# Antibody mutations at an acyl-CoA synthetase surface

The target is a protein annotated as Acyl-CoA synthetase (AMP-forming)/AMP-acid ligases II, from Planctomycetota.

Target sequence: MDNKELLDALKKAQLVGSKDEISKEHDQLAHWVSQVAPLLLDSDEHYTTFMNAAGKAMARTSTDATIENINIMRSTVESAIVQLESDG

Starting antibody Fv, each chain numbered sequentially from its own first residue: VH: EVHLLESGGNLVQPGGSLRLSCAASGFTFNKYVMSWVRQAPGKGLEWVSGVSQKGGITDYADAVKGRFTITRDNSKNTLYLQMNSLRAEDTAIYYCAKFLVVSTSSDKYSWGQGTLVTVSS VL: DIQMTQSPSSLSASVGDRVTITCQASQDIYDNLAWYQQKPGKAPELRIYDATNLKTGVPSRFSGSGSGTDFTFTISSLQPEDIATYYCQQSNPLKLTFGPGTKVDIK

Computed backbone of the complex, before any changes:
């Protein structure tokens, strides 16, 4: 029961994270991080992976590194969704 | 109904230690992020520490890092704050608070009544 | 870290007056903002969550508005029992950040 609201919130956040603005606009990336981070608190591995990649993406050391870390963040959200669906 | 009951507040000398407890009932404890918030006499609210639903992720205000440790025991529905190396500026009422990360109801935040910690020579 | 400010730091108004308190976040927090009322000698009590949602049982004279960085808390007709300090608050993800508070008194 509690996982249904969390799953819905993660799926909404996944849609936000798929937009081009995430890779192009710092404020959109920061917003997405703030939206997702609380939703992953229930999983140490997903939270740590997402936040580490978020820090690297927001540092913007290169275009390639930024995009690579945003894709890690996207994959982490997808993994969290799949795990919640399989759990229950 | 939601109930949060803090205990363990006491008078203690600077450099001393104290452990606060918060007994929770009326909700599924392991679904909520838990926090300690304090208020010094005549001052505003100050977040002290928070802990994730399963206890694996913690965070602390800069003023208490290295001195305070937040823990939770989900089998006992209890939140703890271990306070070491206490200073006069730690004097405050300490509140236990719960936070539901995803909520469509007015039950997103709830607080206990607080327990008084006094650090004085 | 997000910083929260409030204006005014204190105010005095007459019974029946409209009271407005503002809160600003140092960065966009969307609707992630709560308003608390703390009466003298008592624990804080939630009044508004998610910027605009009235907690069940809170009188309809209380309201919240805003999103992003600028938020407003309004008491449409001040009552004697509304003497309190009011705090705004946001969270991310474990950290709760409070505004400095606004003390409301009756003239």
């Amino acid at each position: 029961m509690d996982n249904k609201e969390l799953l819905d919130a993660l799926k909404k956040a996944q849609l936000v994270g798929s937009k081009d603005e995430i890779s192009k606009e710092h404020d959109q990336l920061a917003h997405w991080v703030s939206q997702v981070a609380p939703l992953l608190l229930d999983s140490d591995e997903h939270y740590t992976t997402f936040m580490n990649a978020a820090g690297k993406a927001m540092a913007r050391t290169s275009t390639d590194a930024t995009i690579e870390n945003i894709n890690i963040m996207r994959s982490t959200v997808e993994s969290a969704i799949v795990q919640l669906e399989s759990d229950g | 109904e939601v109930h949060l009951l803090e205990s363990g507040g006491n008078l203690v000398q600077p450099g001393g230690s104290l452990r606060l407890s918060c007994a929770a009932s009326g909700f599924t404890f392991n679904k909520y992020v838990m926090s300690w918030v304090r208020q010094a006499p005549g001052k505003g609210l100050e977040w002290v520490s928070g802990v994730s639903q399963k206890g694996g992720i913690t965070d602390y205000a800069d003023a208490v890092k290295g001195r305070f440790t937040i823990t939770r025991d989900n089998s006992k529905n209890t939140l703890y704050l271990q306070m070491n190396s206490l200073r006069a500026e730690d004097t405050a009422i300490y509140y236990c608070a719960k936070f539901l990360v995803v909520s469509t109801s007015s039950d997103k935040y709830s607080w206990g009544q607080g327990t008084l910690v006094t650090v004085s020579s | 870290d997000i910083q929260m400010t409030q204006s005014p730091s204190s105010l005095s108004a007459s019974v029946g007056d409209r009271v407005t308190i503002t809160c600003q976040a140092s960065q966009d927090i969307y609707d992630n903002l709560a308003w608390y009322q703390q009466k003298p000698g008592k624990a804080p009590e939630l009044r508004i969550y998610d910027a605009t949602n009235l907690k069940t049982g809170v009188p309809s004279r209380f309201s919240g508005s805003g999103s992003g960085t600028d938020f407003t808390f309004t008491i449409s007709s001040l009552q004697p029992e509304d003497i309190a300090t009011y705090y705004c608050q946001q969270s991310n993800p474990l950290k709760l950040t409070f505004g400095p508070g606004t003390k409301v008194d009756i003239k």

Every structure and every outcome described here is a computer prediction, not a laboratory measurement.

## Heavy chain K to R at position 31, light chain D to L at position 28

How does the starting antibody respond when K31 in CDR-H1 of the heavy chain becomes R, and D28 in CDR-L1 of the light chain becomes L?

Prediction: the double variant ranks higher than the starting antibody, and both mutations are carried forward. Heavy-chain K31 forms a salt bridge with target D2; R31 keeps the positive charge and still lies against D2, though without the modelled salt bridge. Light-chain D28 has no steady target contact, and L28 gains none. Elsewhere, heavy-chain K54 picks up a salt bridge with target D42, while light-chain Y30 loses its hydrogen bond to target H31. The new salt bridge may help, but the two mutations' shares cannot be separated.

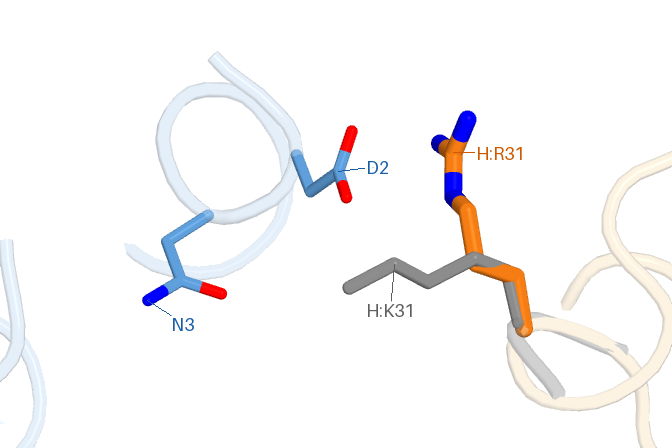
Close-up of K to R at position 31 of the heavy chain, with the old side chain in gray, the new one in orange, and target residues D2 and N3 in blue. These views use one predicted model apiece and draw its polar contacts as dashes; some don't hold up in repeat predictions, and the text doesn't count them.

## Light chain Y to E at position 30

What if Y30, in CDR-L1 of the light chain, is replaced by E?

Prediction: this mutation is predicted to be neutral, so the parent sequence stays as it was. Y30 rests its aromatic ring against target H31. E30 still touches H31 and adds a hydrogen bond to it. A plausible reading is that the polar contact gained roughly offsets the aromatic surface lost.

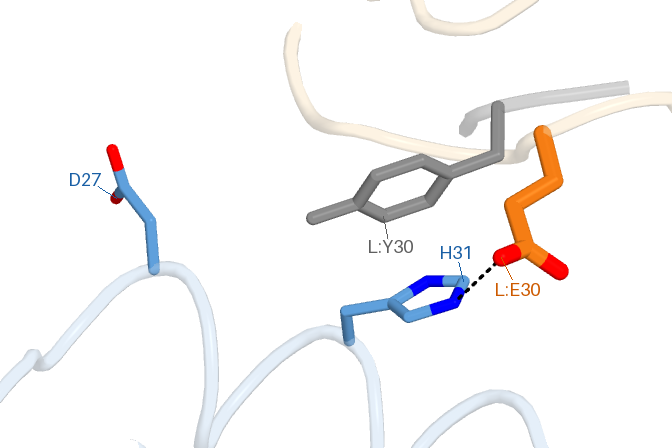
Close-up of Y to E at position 30 of the light chain, with target residues D27 and H31.

## Heavy chain K to G at position 54, light chain L to S at position 28

Can the parent sequence accept G in place of K54 in CDR-H2 of the heavy chain, together with S in place of L28 in CDR-L1 of the light chain?

Prediction: the pair is predicted to be strongly deleterious, and neither mutation is kept. In the parent sequence, the side chain of heavy-chain K54 forms a salt bridge with target D42 and a hydrogen bond to that residue's backbone. Light-chain L28 touches target D27. The variant yields no binding arrangement that can be trusted, so its new contacts cannot be read. G has no side chain with which to replace the charged contact, which may account for much of the loss, but the L28 mutation could also contribute.

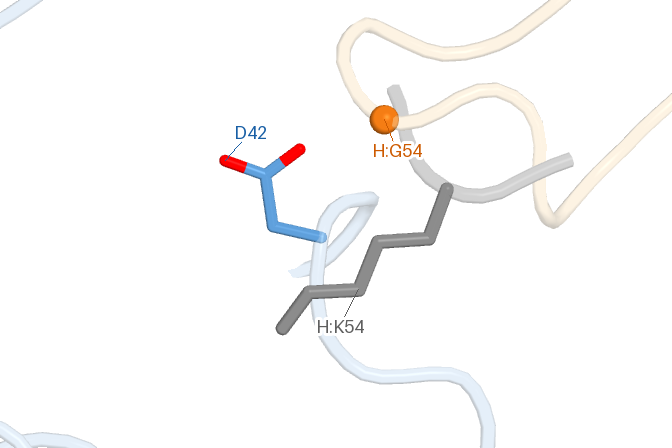
Close-up of K to G at position 54 of the heavy chain, with target residue D42.

## Heavy chain R to Q at position 31, light chain L to I at position 28

Would Q serve in place of R31 in CDR-H1 of the heavy chain, with I replacing L28 in CDR-L1 of the light chain?

Prediction: the variant ranks lower than the parent sequence, which remains in place. Heavy-chain R31 sits against target D2, whereas Q31 shifts to target M1. Light-chain L28 loses its contact with target D27 when it becomes I. Q is polar but uncharged, so a weaker attraction to acidic D2 is one possible cause. The pairing leaves the blame undivided.

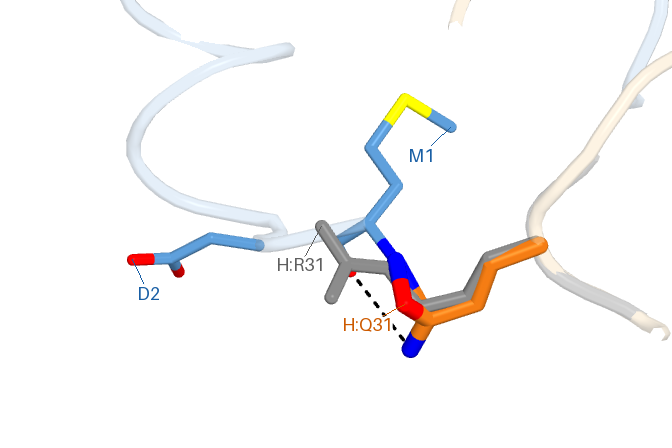
Close-up of R to Q at position 31 of the heavy chain, with target residues M1 and D2.

## Heavy chain K to M at position 54, light chain P to L at position 93

Does the interface tolerate M at heavy-chain position 54 in CDR-H2, where the parent sequence has K, alongside L for P at light-chain position 93 in CDR-L3?

Prediction: the model places this variant far below the parent sequence, and both mutations are dropped. K54 holds target D42 through a salt bridge and a side-chain hydrogen bond to its backbone. P93 lies against target A37, P38, L41 and Y47. No dependable pose emerges for the variant. M is long like K but carries no charge, so it cannot restore the salt bridge; whether that or the change at P93 matters more is unresolved.

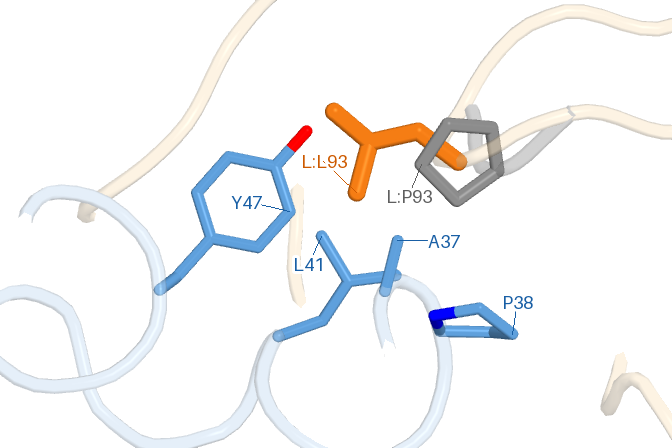
Close-up of P to L at position 93 of the light chain, the variant laid onto the earlier design's pose, with target residues A37, P38, L41 and Y47.

## Light chain L to K at position 94

How does the light chain fare when L94 in CDR-L3 becomes K?

Prediction: this single mutation is predicted to be severely damaging, and the parent sequence is unchanged. L94 makes a greasy contact with target L41. With K94, the model no longer settles on a credible interface. The likely reason is that a charged side chain is a poor match for the nonpolar surface that L94 covers.

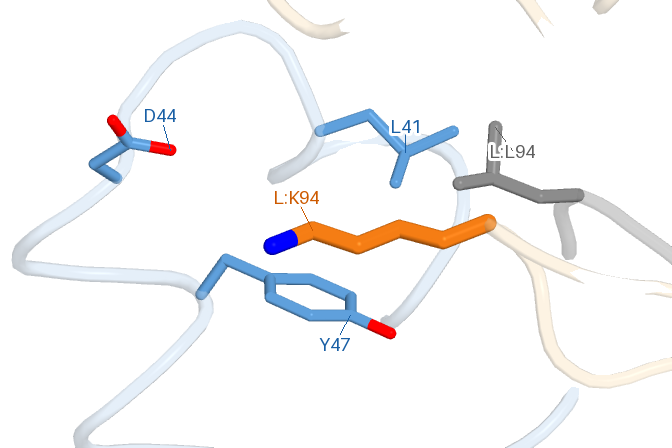
Close-up of L to K at position 94 of the light chain, with target residues L41, D44 and Y47.

## Light chain Y to D at position 30

What does D do in place of Y30 in CDR-L1 of the light chain?

Prediction: the mutation is predicted to be beneficial, and D30 joins the parent sequence. Y30 only lies against target H31. D30 keeps that contact and adds hydrogen bonds to target H31 and Q35, while light-chain N92 gains a contact with target S34. The shorter acid seems to suit this polar patch. E30 bonded to H31 but not to Q35, so the additional partner may be what sets D apart.

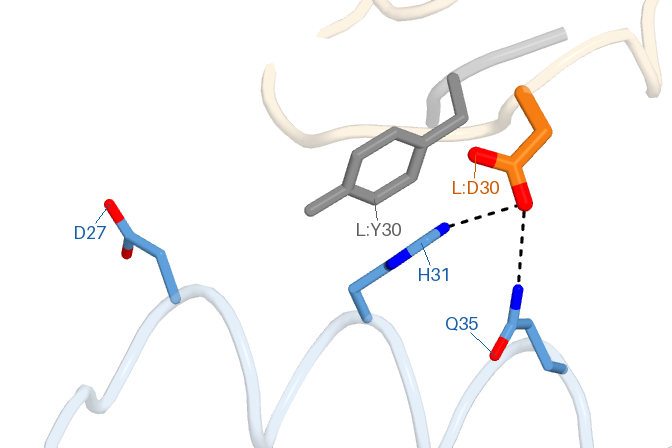
Close-up of Y to D at position 30 of the light chain, with target residues D27, H31 and Q35.

## Heavy chain T to S at position 104

Is anything altered by trading T104, in CDR-H3 of the heavy chain, for S?

Prediction: the variant is tolerated, ranking about level with the parent sequence, which stays. T104 hydrogen-bonds to target E5 and touches it; S104 makes no steady contact with the target. S keeps the hydroxyl but lacks T's methyl group. Since the ranking hardly moves, the E5 contact appears dispensable in the model.

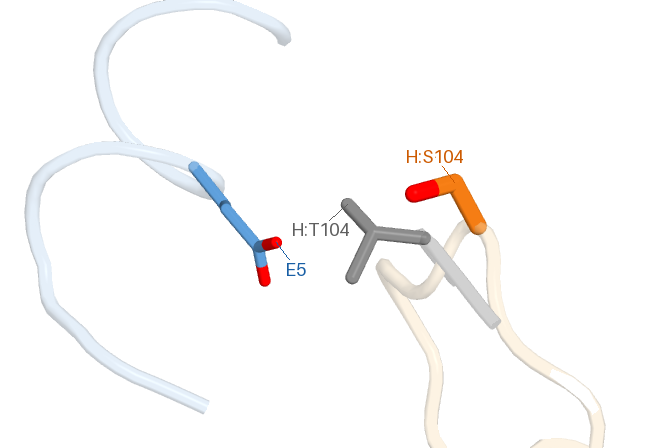
Close-up of T to S at position 104 of the heavy chain, with target residue E5.

## Heavy chain S to F at position 52, heavy chain L to T at position 100

Could the heavy chain take F for S52 in CDR-H2 and T for L100 in CDR-H3 at the same time?

Prediction: the combination is far less likely to bind, by the model, and is set aside. In the parent sequence, S52 touches target L41 and L100 touches target M1. In the variant, F52 reaches target V33, S34, A37 and M51 instead, T100 has only a faint contact with target P38, and the whole binding pose changes. The bulk of F probably does not fit where small S sat, though this pair alone cannot rule out a contribution from L100.

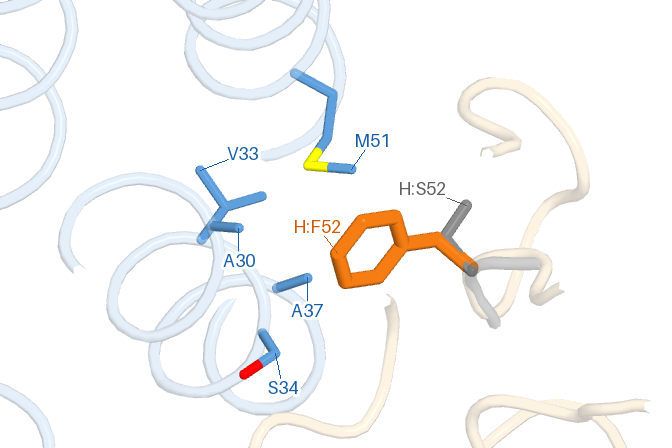
Close-up of S to F at position 52 of the heavy chain, the old binder laid onto the new pose, with target residues A30, V33, S34, A37 and M51.

## Heavy chain Q to H at position 53, heavy chain I to V at position 57

What follows from changing two CDR-H2 residues of the heavy chain, Q53 to H and I57 to V?

Prediction: the variant ranks far lower, so the parent sequence keeps Q53 and I57. Q53 moves from touching target D42 to touching target L41 as H53. I57 spans target L41, D44 and Y47, while V57 retains only Y47. Heavy-chain V101 and T104 also lose contacts, with target L39 and E5 respectively. V is smaller than I, which fits the reduced coverage, but the separate effects remain unknown.

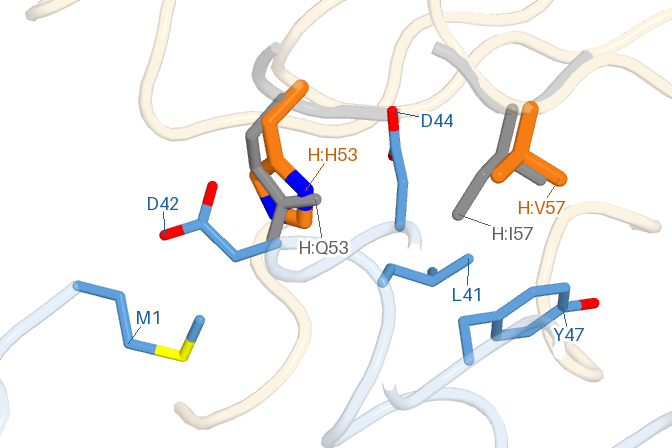
Close-up of Q to H at position 53 and I to V at position 57 of the heavy chain, with target residues M1, L41, D42, D44 and Y47.

## Light chain L to A at position 28, light chain N to R at position 92

How well does the light chain accept A for L28 in CDR-L1 together with R for N92 in CDR-L3?

Prediction: this pair is predicted to be highly deleterious, and it is not adopted. L28 now lies against target H31, and N92 against target S34. The variant gives no reliable view of either replacement at the interface. A offers less nonpolar surface, and R brings both bulk and charge; either could be responsible.

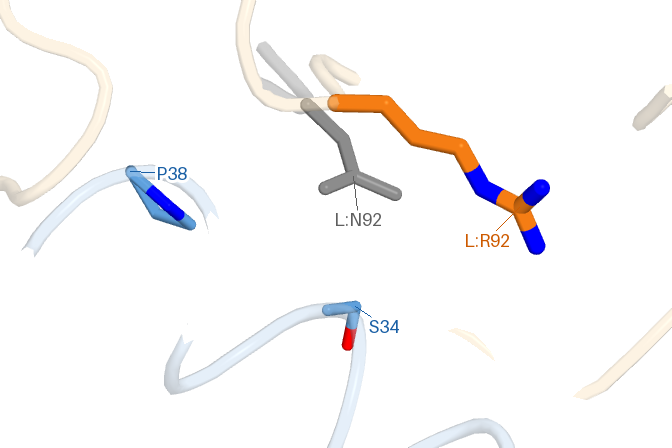
Close-up of N to R at position 92 of the light chain, with target residues S34 and P38.

## Heavy chain S to G at position 103

Does removing the side chain of S103, in CDR-H3 of the heavy chain, matter?

Prediction: the model sees essentially no change, and the parent sequence is retained. S103 has no steady contact with the target, and G103 comes only marginally close to target E5. Contacts from heavy-chain Q53 to target D42, L100 to target M1 and V101 to target L39 disappear, yet the ranking holds. The listed contacts do not explain why those losses cost so little.

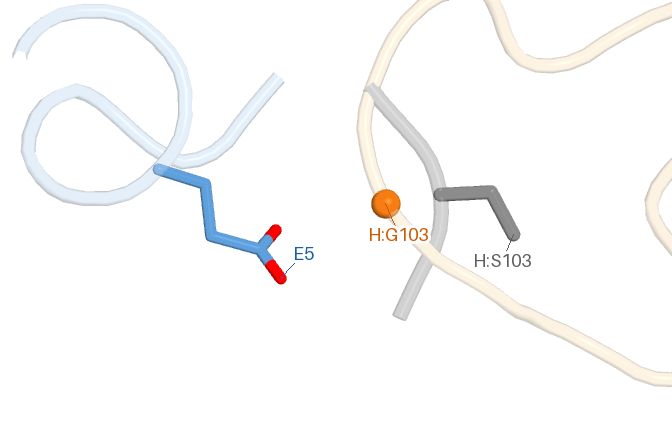
Close-up of S to G at position 103 of the heavy chain, with target residue E5.

## Heavy chain R to H at position 31, light chain P to T at position 93

What becomes of the interface with H for R31 in CDR-H1 of the heavy chain and T for P93 in CDR-L3 of the light chain?

Prediction: the double variant is predicted to be heavily damaging, and the parent sequence stands. R31 has only a slight contact with target M1 here, whereas P93 covers target A37, P38, L41 and Y47. The variant leaves no pose worth interpreting. T is more polar than P, a possible mismatch with this largely nonpolar patch, but the result cannot be assigned to P93 alone.

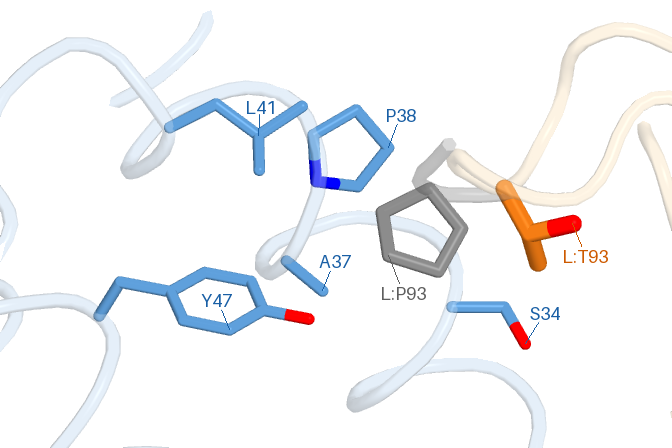
Close-up of P to T at position 93 of the light chain, with target residues S34, A37, P38, L41 and Y47.

## Heavy chain T to S at position 104, light chain D to Y at position 30

How does S for T104 in CDR-H3 of the heavy chain behave when D30 in CDR-L1 of the light chain also returns to Y?

Prediction: the variant ranks lower, and the parent sequence keeps T104 and D30. Y30 still touches target H31 but loses D30's hydrogen bonds to target H31 and Q35, and light-chain N92 lets go of target S34. S104 retains just a trace of contact with target E5. Because T104 to S was neutral by itself, the loss of D30 is the likelier cause.

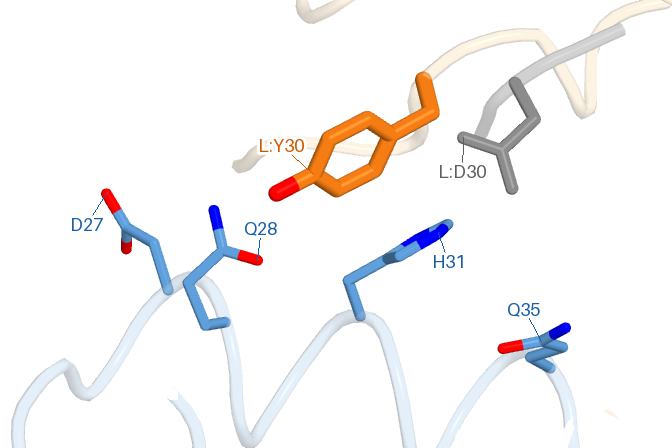
Close-up of D to Y at position 30 of the light chain, with target residues D27, Q28, H31 and Q35.

## Heavy chain V to F at position 101, light chain N to T at position 92

Is there room for F at V101 in CDR-H3 of the heavy chain, with T at N92 in CDR-L3 of the light chain?

Prediction: the pair falls far below the parent sequence and is discarded. V101 sits against target P38 and L39, and N92 against target S34. The model offers no convincing arrangement for the variant. F is nonpolar like V but much larger, so crowding is a reasonable suspicion; the N92 mutation remains a second candidate.

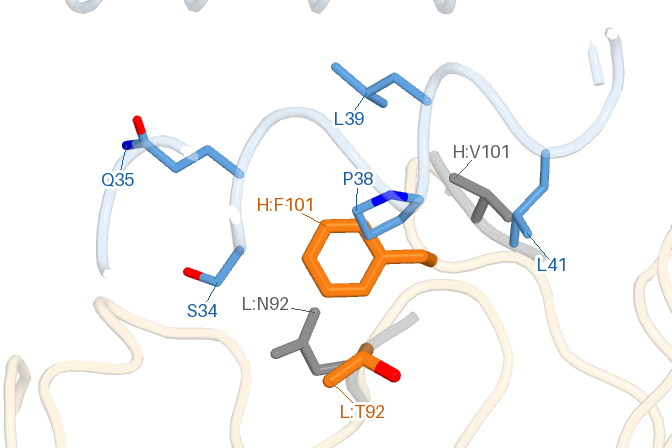
Close-up of V to F at position 101 of the heavy chain and N to T at position 92 of the light chain, the variant laid onto the earlier design's pose, with target residues S34, Q35, P38, L39 and L41.

## Heavy chain G to S at position 56, light chain N to Y at position 92

What is the effect of S for G56 in CDR-H2 of the heavy chain, combined with Y for N92 in CDR-L3 of the light chain?

Prediction: the variant is less likely to bind, by the model, and the parent sequence is kept. Locally, contacts increase: S56 hydrogen-bonds to target D44, which G56 barely reached, and Y92 touches target V33 as well as S34. Elsewhere, heavy-chain Q53, L100 and T104 lose contacts with target D42, M1 and E5, although K54 touches D42. Bulky Y may disturb the surrounding fit, but the contacts do not settle it.

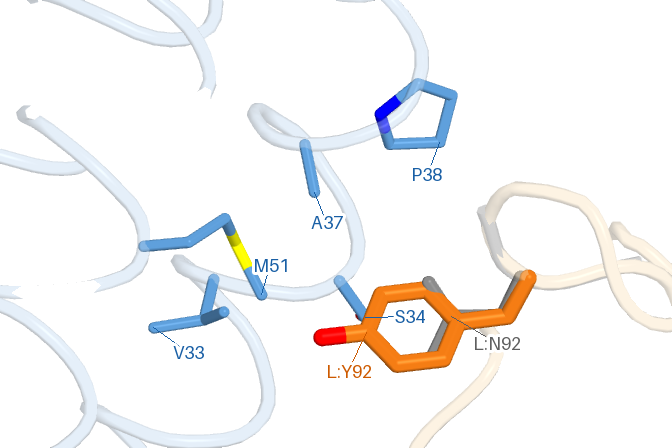
Close-up of N to Y at position 92 of the light chain, with target residues V33, S34, A37, P38 and M51.

## Heavy chain S to F at position 52

And what if S52, in CDR-H2 of the heavy chain, becomes F with no other mutation?

Prediction: the single mutation is predicted to be severely deleterious, leaving the parent sequence unchanged. S52 touches target L41; F52 instead meets target V33 and M51, in a different overall pose. This shows that F52 is damaging without any change at L100. Its large aromatic ring probably cannot be accommodated in the original arrangement.

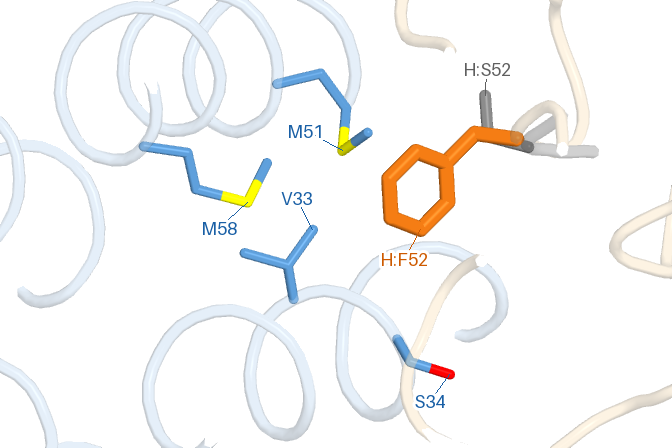
Close-up of S to F at position 52 of the heavy chain, the old binder laid onto the new pose, with target residues V33, S34, M51 and M58.

## Heavy chain F to R at position 99, heavy chain S to G at position 103

How does CDR-H3 of the heavy chain perform with R for F99 and G for S103?

Prediction: this variant is predicted to be advantageous, and both mutations enter the parent sequence. Neither F99 nor S103 has a steady target contact; R99 only grazes target P38, and G103 grazes target E5. Heavy-chain L100, V101 and T104 lose contacts with target M1, L39 and E5. S103 to G was neutral alone, so R99, or its combination with G103, probably brings the gain. The contacts give no clear reason for it.

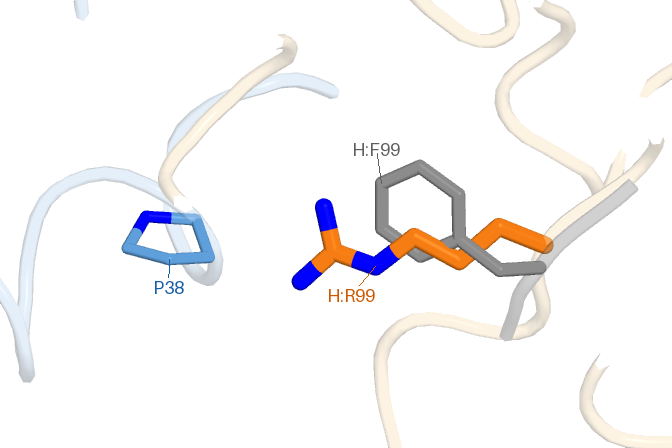
Close-up of F to R at position 99 of the heavy chain, with target residue P38.

## The final design

The best design overall carries heavy-chain R31, R99 and G103 with light-chain L28 and D30. It is predicted to rank far above the starting antibody.

Final antibody Fv: VH: EVHLLESGGNLVQPGGSLRLSCAASGFTFNRYVMSWVRQAPGKGLEWVSGVSQKGGITDYADAVKGRFTITRDNSKNTLYLQMNSLRAEDTAIYYCAKRLVVGTSSDKYSWGQGTLVTVSS VL: DIQMTQSPSSLSASVGDRVTITCQASQLIDDNLAWYQQKPGKAPELRIYDATNLKTGVPSRFSGSGSGTDFTFTISSLQPEDIATYYCQQSNPLKLTFGPGTKVDIK

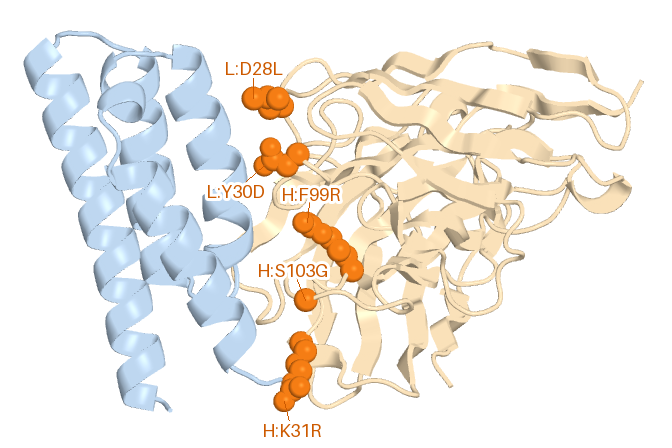
The whole final complex, with the target in pale blue, the binder in pale orange, and the side chains that differ from the start as orange spheres.

## What this target wants from a binder

The predictions favor a nonpolar core around target P38, L41 and Y47. Light-chain L94 should stay nonpolar, since K fails there alone. Light-chain P93 and heavy-chain I57 and V101 are also best kept, although their replacements were tested only in pairs. Heavy-chain V102 covers target M1, E5 and L6 but was never varied. Heavy-chain position 52 needs a small residue such as S; F is strongly disfavored, even alone.

Around this core, charge and polarity matter. Heavy-chain K54 suits acidic D42, and both uncharged replacements accompany large losses, though always with a second mutation. Light-chain D30 suits H31 and Q35: it outranks Y, while E merely matches Y. Light-chain N92 is the safer choice beside S34, as R, T and Y all appear in weaker pairs. R31 in the heavy chain and L28 in the light chain are sensible to retain, but their individual value is unproven.

Heavy-chain positions 103 and 104 are more forgiving: S to G and T to S are each neutral alone. R99 is worth keeping with G103, despite its faint contact. The advice, then, is to preserve the nonpolar core, match the acidic and polar edge, avoid bulk at heavy-chain position 52, and not judge a mutation by its number of contacts alone.